The target was a BON domain-containing protein from Pseudonocardiaceae, and the sequence used may represent a single domain of it. The site bound in the models ran from a loop through a short, largely hydrophobic helix and into a strand rich in charged residues, with another helix alongside.

Target sequence: MNVSTESESTELAITSSAEWPAARRSLSRWLLRRDVPELLACDVVLVAEEALTLDGPLSITAEASAEAVVLTITGQAEIDPVGLPMAHAAAEKVEVERTTVVAHFPLPRSEAP

The binder was a nanobody (VHH), with this starting sequence: QVQLQESGGGLVQAGGSLRLSCAASGRVSSILLTGWYRQAPGKEREFVATISSKGILSYADSVKGRFTISRDNAKNTVYLQMNSLKPEDTAVYYCAAVVADIVGPLGRYAGIVYWGQGTQVTVSS

Backbone model:
Amino acid sequence: MNVSTESESTELAITSSAEWPAARRSLSRWLLRRDVPELLACDVVLVAEEALTLDGPLSITAEASAEAVVLTITGQAEIDPVGLPMAHAAAEKVEVERTTVVAHFPLPRSEAP
Amino acid sequence: QVQLQESGGGLVQAGGSLRLSCAASGRVSSILLTGWYRQAPGKEREFVATISSKGILSYADSVKGRFTISRDNAKNTVYLQMNSLKPEDTAVYYCAAVVADIVGPLGRYAGIVYWGQGTQVTVSS
């Protein structure tokens, strides 16, 4: 059995909003397979959907670790932080640098054994 | 509800400095992000700088190294220090804030954007 992190990320390339229904299903299924709690998964999907308001083709990468889901969204033009209000409301932390935004969604902690 | 009031605009010679202030009132504890935007005549409104409630800063490339955004939490005021001003910095500067609010019957948090009325900055050569 492979216990590596090879399935710890997924990438979506979106050139138009017409691709979003399929991309949304792929992202939602990936989050389910990673056992991300349903409400948090909805938040991740919400932020990815908001990113469709950015111009041009997008690259959306979701990464999962024991601590968090991290979305990295890269567009074609300088990103306006106020233009992503749902990201700021739904994510614990949002970092915007040039054409890239990184949104952090912490996973619930469990008691350590 | 959040209300934003800009001040500090004016006329300045190229190479000069100005400090803009954005005072917030109302539900200020729900502010997630505050920033500055500008709009020159005949141009689209453009992002200038933002500061998040967690202290994360972002700047547009056109102002990096010349402008500094900062916050005074005691006064609920965000500042934009503008140094080395150029004629192309001439614009109306707007304060904007993203505020966490509960929307819809399910009580879900959403981000709502509030805008100030703007303050004119004119940089003469």

Residues are numbered sequentially along each chain, not by an antibody numbering scheme. All structures and changes in binding were computed, and none was checked by experiment. Each mutant was made from the working design, meaning the best variant up to that point, and was compared with it.

## Histidine at position 111

The first mutant carried histidine in place of Gly111, a CDR3 residue that lay lightly against Pro85, Met86 and Ala89 of the target's short helix. The calculation strongly disfavored it. The mutant could not be placed reliably on the target, so its contacts were unknown. Glycine has no side chain, and a loop passing this close to a helix may have had no room for a ring.

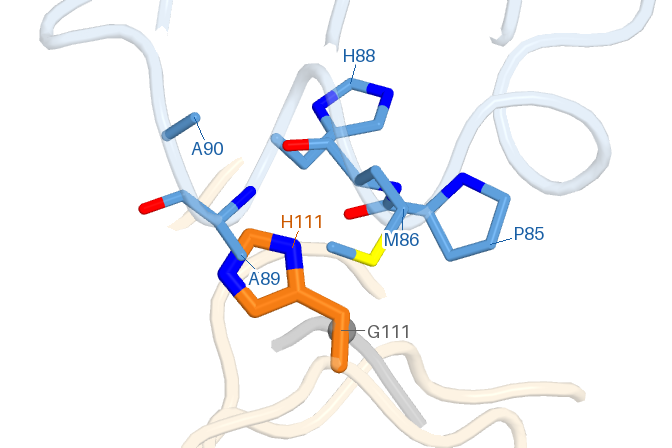
Histidine in place of Gly111, laid onto the earlier design's pose, with the old residue in gray, the new one in orange and target residues including Pro85, Met86 and Ala89 in blue. Here and below, any dashes link polar atoms that lie close in one sampled model; the text counts only contacts that most of the models share.

## Valine at position 56

In CDR2, valine was put in place of Ile56, which rested on Lys93 and Glu95 of the target's strand. The modelled interaction got stronger, and this mutant became the working design. Valine packed against the same two residues, so the contacts alone did not explain the gain. It keeps isoleucine's branched, strand-friendly shape with one carbon fewer, and perhaps fitted more easily between the long target side chains.

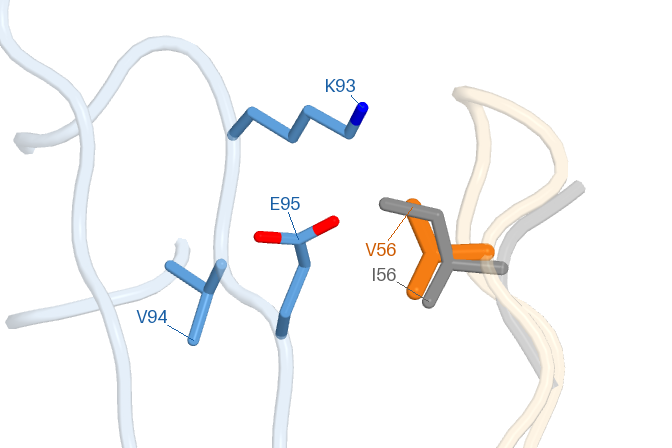
Valine in place of Ile56, beside target residues Lys93, Val94 and Glu95.

## Methionine at position 96

Ala96, at the base of CDR3, packed against the target's Val82. Methionine in its place was predicted to be highly deleterious, and no trustworthy complex emerged. The binder's Leu33, Tyr37, Val98 and Val113 also surrounded that valine, so a long side chain probably overfilled a snug pocket.

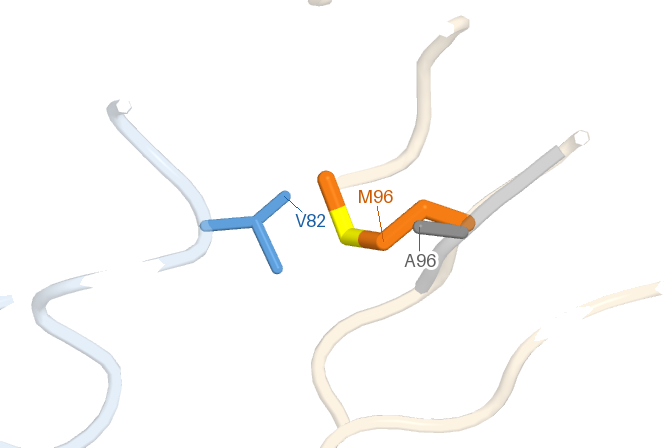
Methionine in place of Ala96, superposed on the earlier design's pose near the target's Val82.

## Phenylalanine at position 109

This mutant had phenylalanine in place of Tyr109, a CDR3 residue that only grazed the target's Ala89. The mutation was predicted to be neutral, and tyrosine was retained. Phenylalanine made the same faint contact, suggesting that the hydroxyl group contributed little in this design.

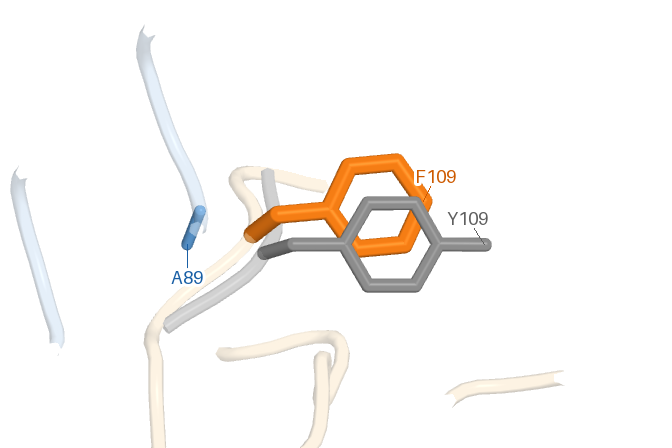
Phenylalanine in place of Tyr109, next to the target's Ala89.

## Tyrosine at position 58

Ser58 in CDR2 formed a hydrogen bond to the backbone of the target's Val96. With tyrosine in its place, the modelled interaction got much weaker, and the binding geometry became uncertain. Tyrosine also has a hydroxyl, but holds it much farther from the main chain, where it probably could not make the same bond.

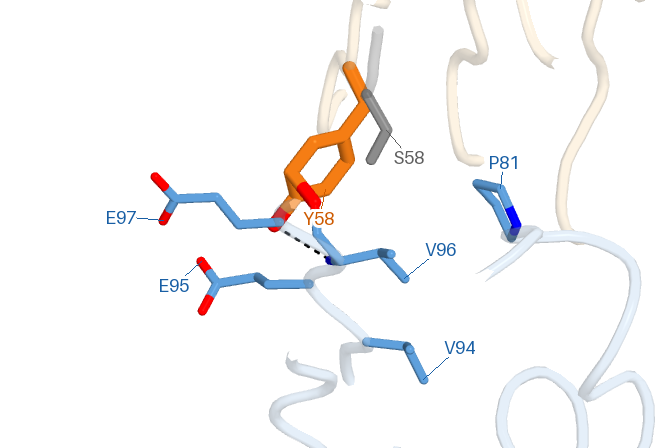
Tyrosine in place of Ser58, with the target's Pro81 and its strand from Val94 to Glu97.

## Tyrosine at position 108

Tyrosine was next tried in place of Arg108, a CDR3 residue that formed a salt bridge with the target's Asp43. Predicted binding was essentially unchanged, so arginine stayed. The tyrosine found no lasting partner on the target. The salt bridge was apparently worth little, as is common for charge pairs that must compete with water.

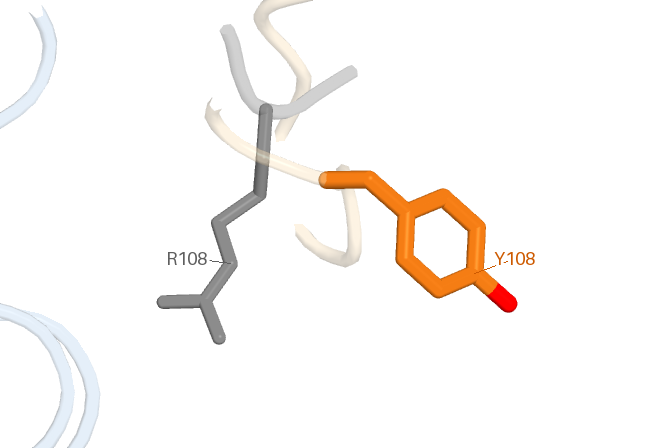
Tyrosine in place of Arg108, with the old binder laid onto the new pose and no target residue near enough to draw.

## Tryptophan at position 32

In CDR1, tryptophan went in place of Leu32, which lay against His88 and Ala89 of the target. This mutant was heavily disfavored by the calculation and yielded no dependable bound structure. Both residues are hydrophobic, so the likelier problem was the size and rigidity of the indole ring against the helix.

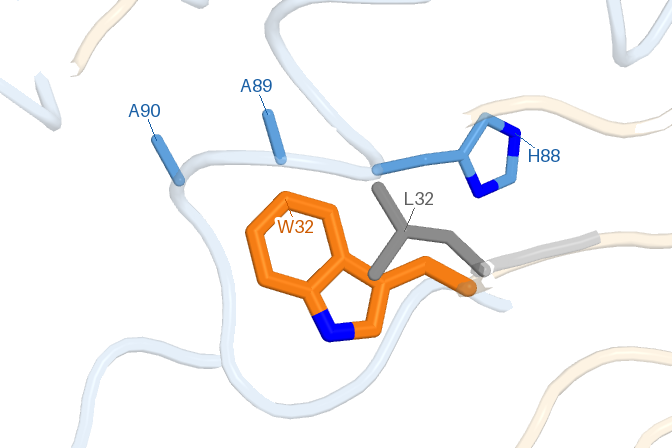
Tryptophan in place of Leu32, near target residues His88, Ala89 and Ala90.

## Phenylalanine at position 58

Phenylalanine in place of Ser58 again altered the residue that hydrogen-bonded to the backbone of the target's Val96. It was predicted to be severely deleterious, and the model could not settle on a complex. The matching results for tyrosine and phenylalanine pointed to aromatic bulk, loss of the serine hydrogen bond, or both.

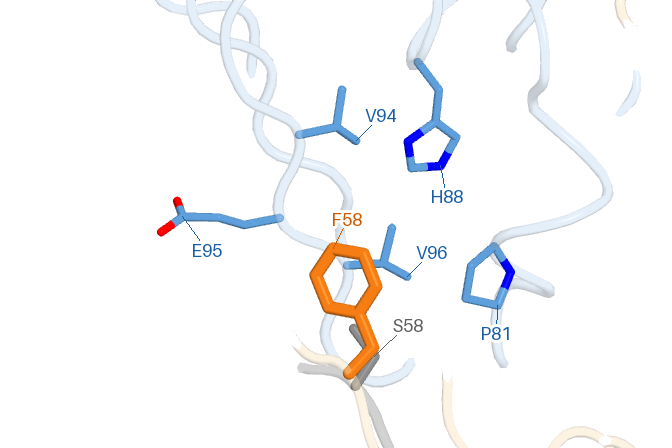
Phenylalanine in place of Ser58, with target residues including Pro81, His88 and Val96.

## Isoleucine at position 111

Another mutant put isoleucine in place of Gly111, where CDR3 skimmed the target's Pro85, Met86 and Ala89. The modelled interaction weakened sharply, leaving no reliable picture of the contacts. A nonpolar side chain would seem to suit these neighbors, so the result suggested a need for space or for glycine's backbone freedom.

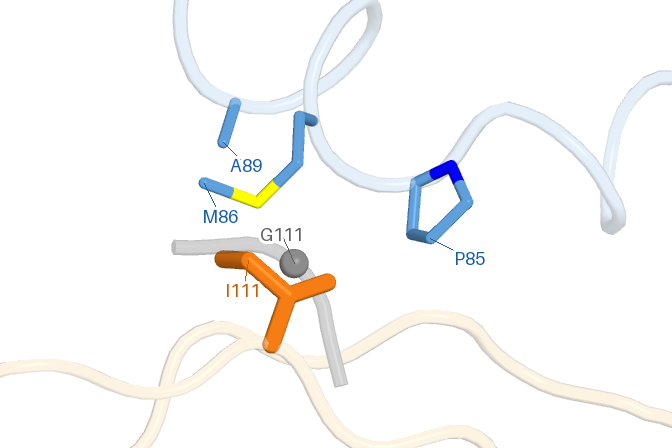
Isoleucine in place of Gly111, beside target residues Pro85, Met86 and Ala89.

## Lysine at position 100

Ala100 in CDR3 had no persistent contact with the target. Lysine in its place was favored by the calculation and joined Val56 in the working design. The new residue just reached the target's Ala89, too slight a contact to explain much. One possibility is that its positive charge suited the C-terminal end of the helix, where backbone carbonyls are exposed.

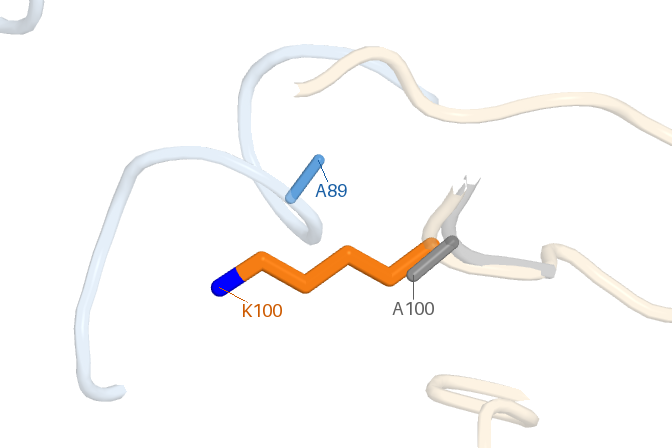
Lysine in place of Ala100, near the target's Ala89.

## Tyrosine at position 113

Tyrosine was introduced in place of Val113, a CDR3 residue packed against the target's Val82 and Pro85. The predicted effect was strongly deleterious, and the nanobody's position became unclear. A compact valine probably matched this hydrophobic patch in a way that a long aromatic side chain could not.

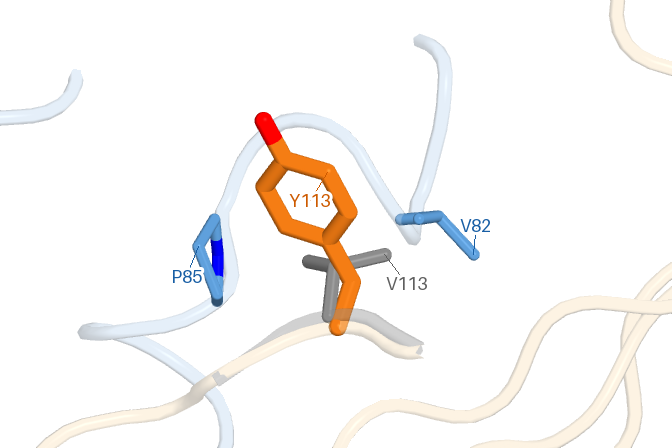
Tyrosine in place of Val113, overlaid on the earlier design's pose with target residues Val82 and Pro85.

## Glutamine at position 98

Val98 in CDR3 also leaned on the target's Val82 and Pro85. Glutamine in its place made the modelled interaction far weaker, with no convincing arrangement of the two proteins. Burying a polar amide without hydrogen-bond partners is costly, and the extra length may have added crowding.

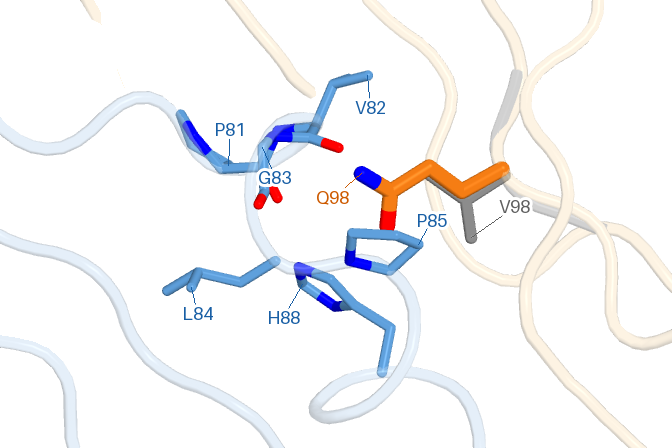
Glutamine in place of Val98, laid onto the earlier design's pose, with the target's Pro81 to Pro85 and His88.

## Leucine at position 100

Leucine was then put in place of Lys100, which had been in light contact with the target's Ala89. The calculation disfavored this by a wide margin, and lysine was kept. Leucine did pack against that alanine, so closer contact did not mean better predicted binding. Lysine's advantage over both alanine and leucine suggested that a charged or hydrogen-bonding tip mattered more here than hydrophobic surface.

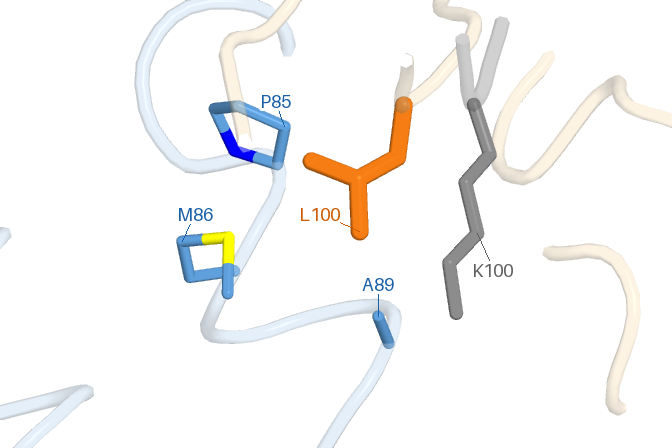
Leucine in place of Lys100, with the old binder laid onto the new pose beside target residues Pro85, Met86 and Ala89.

## Glutamate at position 111

Glutamate in place of Gly111 brought a negative charge to the position that brushed the target's Pro85, Met86 and Ala89. This was predicted to be very deleterious, and the bound structure was left in doubt. The charge may have been unwelcome, but the similar results with histidine and isoleucine made the loss of glycine the simpler explanation.

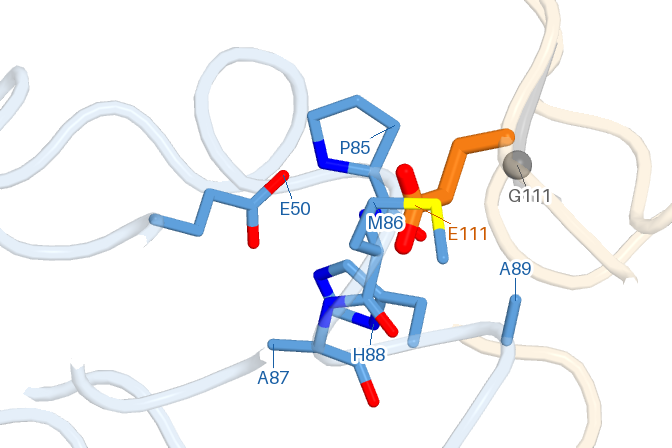
Glutamate in place of Gly111, superposed on the earlier design's pose, with the target's Glu50 and Pro85 to Ala89.

## Methionine at position 50

Thr50 in CDR2 sat against the ring of the target's Pro81. The mutant with methionine in its place was strongly disfavored by the calculation and could not be positioned with any certainty. The binder's Leu33 and Phe47 touched the same proline, which probably left little space for a longer side chain.

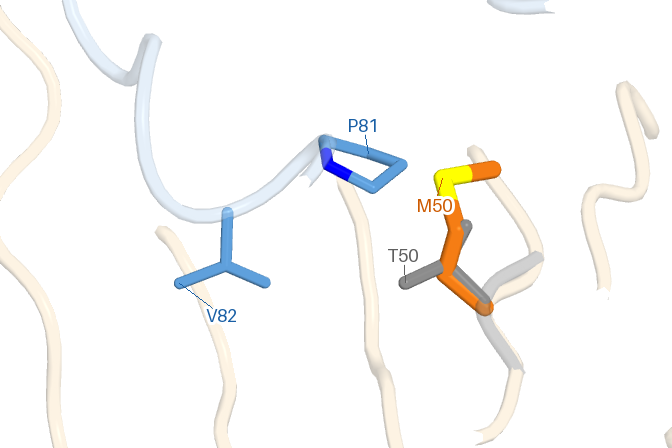
Methionine in place of Thr50, overlaid on the earlier design's pose near the target's Pro81.

## Threonine at position 33

In CDR1, threonine was tried in place of Leu33, which spanned the target's Pro81, Val82 and His88. A much weaker modelled interaction followed, and no contacts could be assigned with confidence. Threonine is shorter and more polar, so it likely left a gap in the hydrophobic center of the interface.

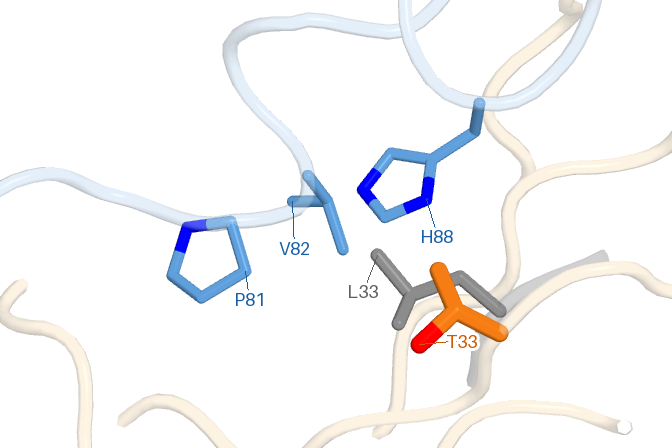
Threonine in place of Leu33, with target residues Pro81, Val82 and His88.

## Lysine at position 59

This mutant carried lysine in place of Tyr59, a CDR2 residue in marginal contact with the target's Glu78. The mutation was predicted to be beneficial and was carried forward. Lys59 itself made no stable contact, but in CDR3, Tyr109 gained a hydrogen bond to the target's Asp43 and packed against both that residue and the target's Met86. The added positive charge may have complemented the acidic surface nearby, or the nanobody may have settled slightly differently. The contacts did not show how the two changes were linked.

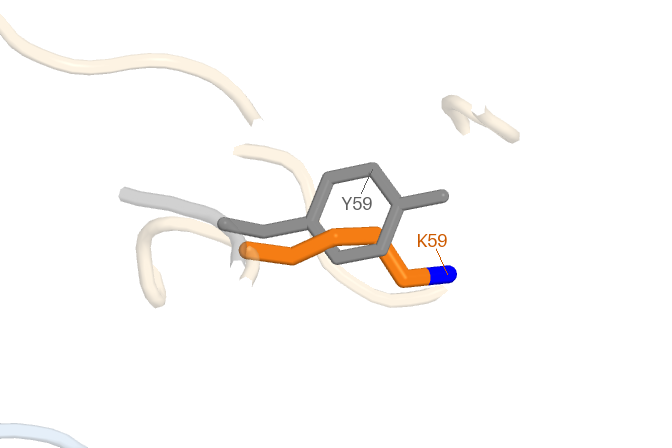
Lysine in place of Tyr59, with no target residue close enough to be shown.

## Proline at position 111

Proline was put in place of Gly111, at its glancing contact with the target's Pro85, Met86 and Ala89. The modelled interaction got far weaker, and glycine remained. Proline packed against all three residues, but the binder's Tyr109 lost its hydrogen bond and packing with the target's Asp43. The binder's Lys100 also lost a hydrogen bond that it had by then formed to the backbone of the target's Ala89. The rigid ring probably displaced or reshaped CDR3, gaining local contact at the expense of its neighbors.

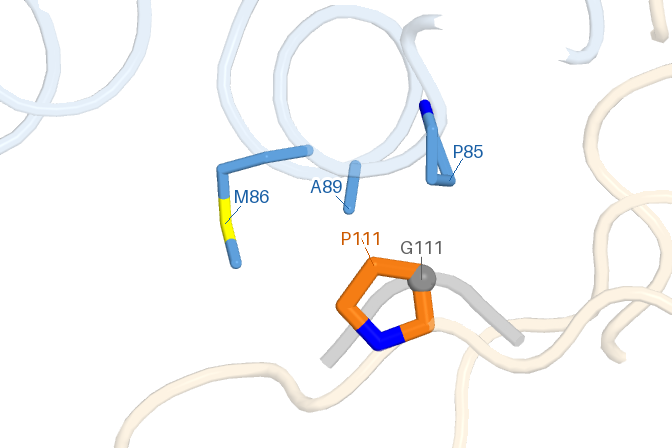
Proline in place of Gly111, against target residues Pro85, Met86 and Ala89.

## The resulting design

The best variant in the series combined valine in place of Ile56, lysine in place of Tyr59 and lysine in place of Ala100. The calculation favored it greatly over the starting nanobody, and its interface was predicted with confidence.

Final sequence: QVQLQESGGGLVQAGGSLRLSCAASGRVSSILLTGWYRQAPGKEREFVATISSKGVLSKADSVKGRFTISRDNAKNTVYLQMNSLKPEDTAVYYCAAVVKDIVGPLGRYAGIVYWGQGTQVTVSS

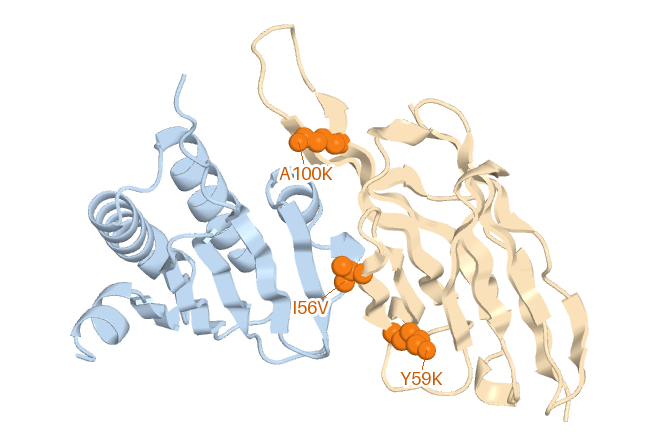
The whole final complex, with the target in pale blue, the binder in pale orange and the binder's Val56, Lys59 and Lys100 side chains as orange spheres.

## What the target wants from a binder

The predictions favored a closely fitted, mostly hydrophobic surface around the target's short helix. The binder's Leu33, Phe47 and Thr50 covered the target's Pro81, while its Leu33, Tyr37, Ala96, Val98 and Val113 enclosed the target's Val82. The two binder valines also met the target's Pro85, and the binder's Leu32 lay on the target's His88 and Ala89. The preferred side chains were leucines at binder positions 32 and 33, small residues at 50 and 96, and compact nonpolar ones at 98 and 113. Against the target's strand, valine was favored over isoleucine at position 56.

Hydrogen bonds bordered this core, running from the binder's Tyr37 and Tyr109 to the target's Asp80 and Asp43, and from the binder's Ser58 and Lys100 to the target backbone at Val96 and Ala89. The calculation preferred serine at 58 and lysine at both 59 and 100. The salt bridge made by the binder's Arg108 appeared dispensable. So did the hydroxyl of its Tyr109, but that was tested before its hydrogen bond formed.

The predictions argued against adding bulk at binder positions 32, 50, 58, 96 and 113, putting polar residues at 33 or 98, or trading Lys100 for leucine. They also favored keeping glycine at 111, where every replacement tried was strongly disfavored, whatever its chemistry.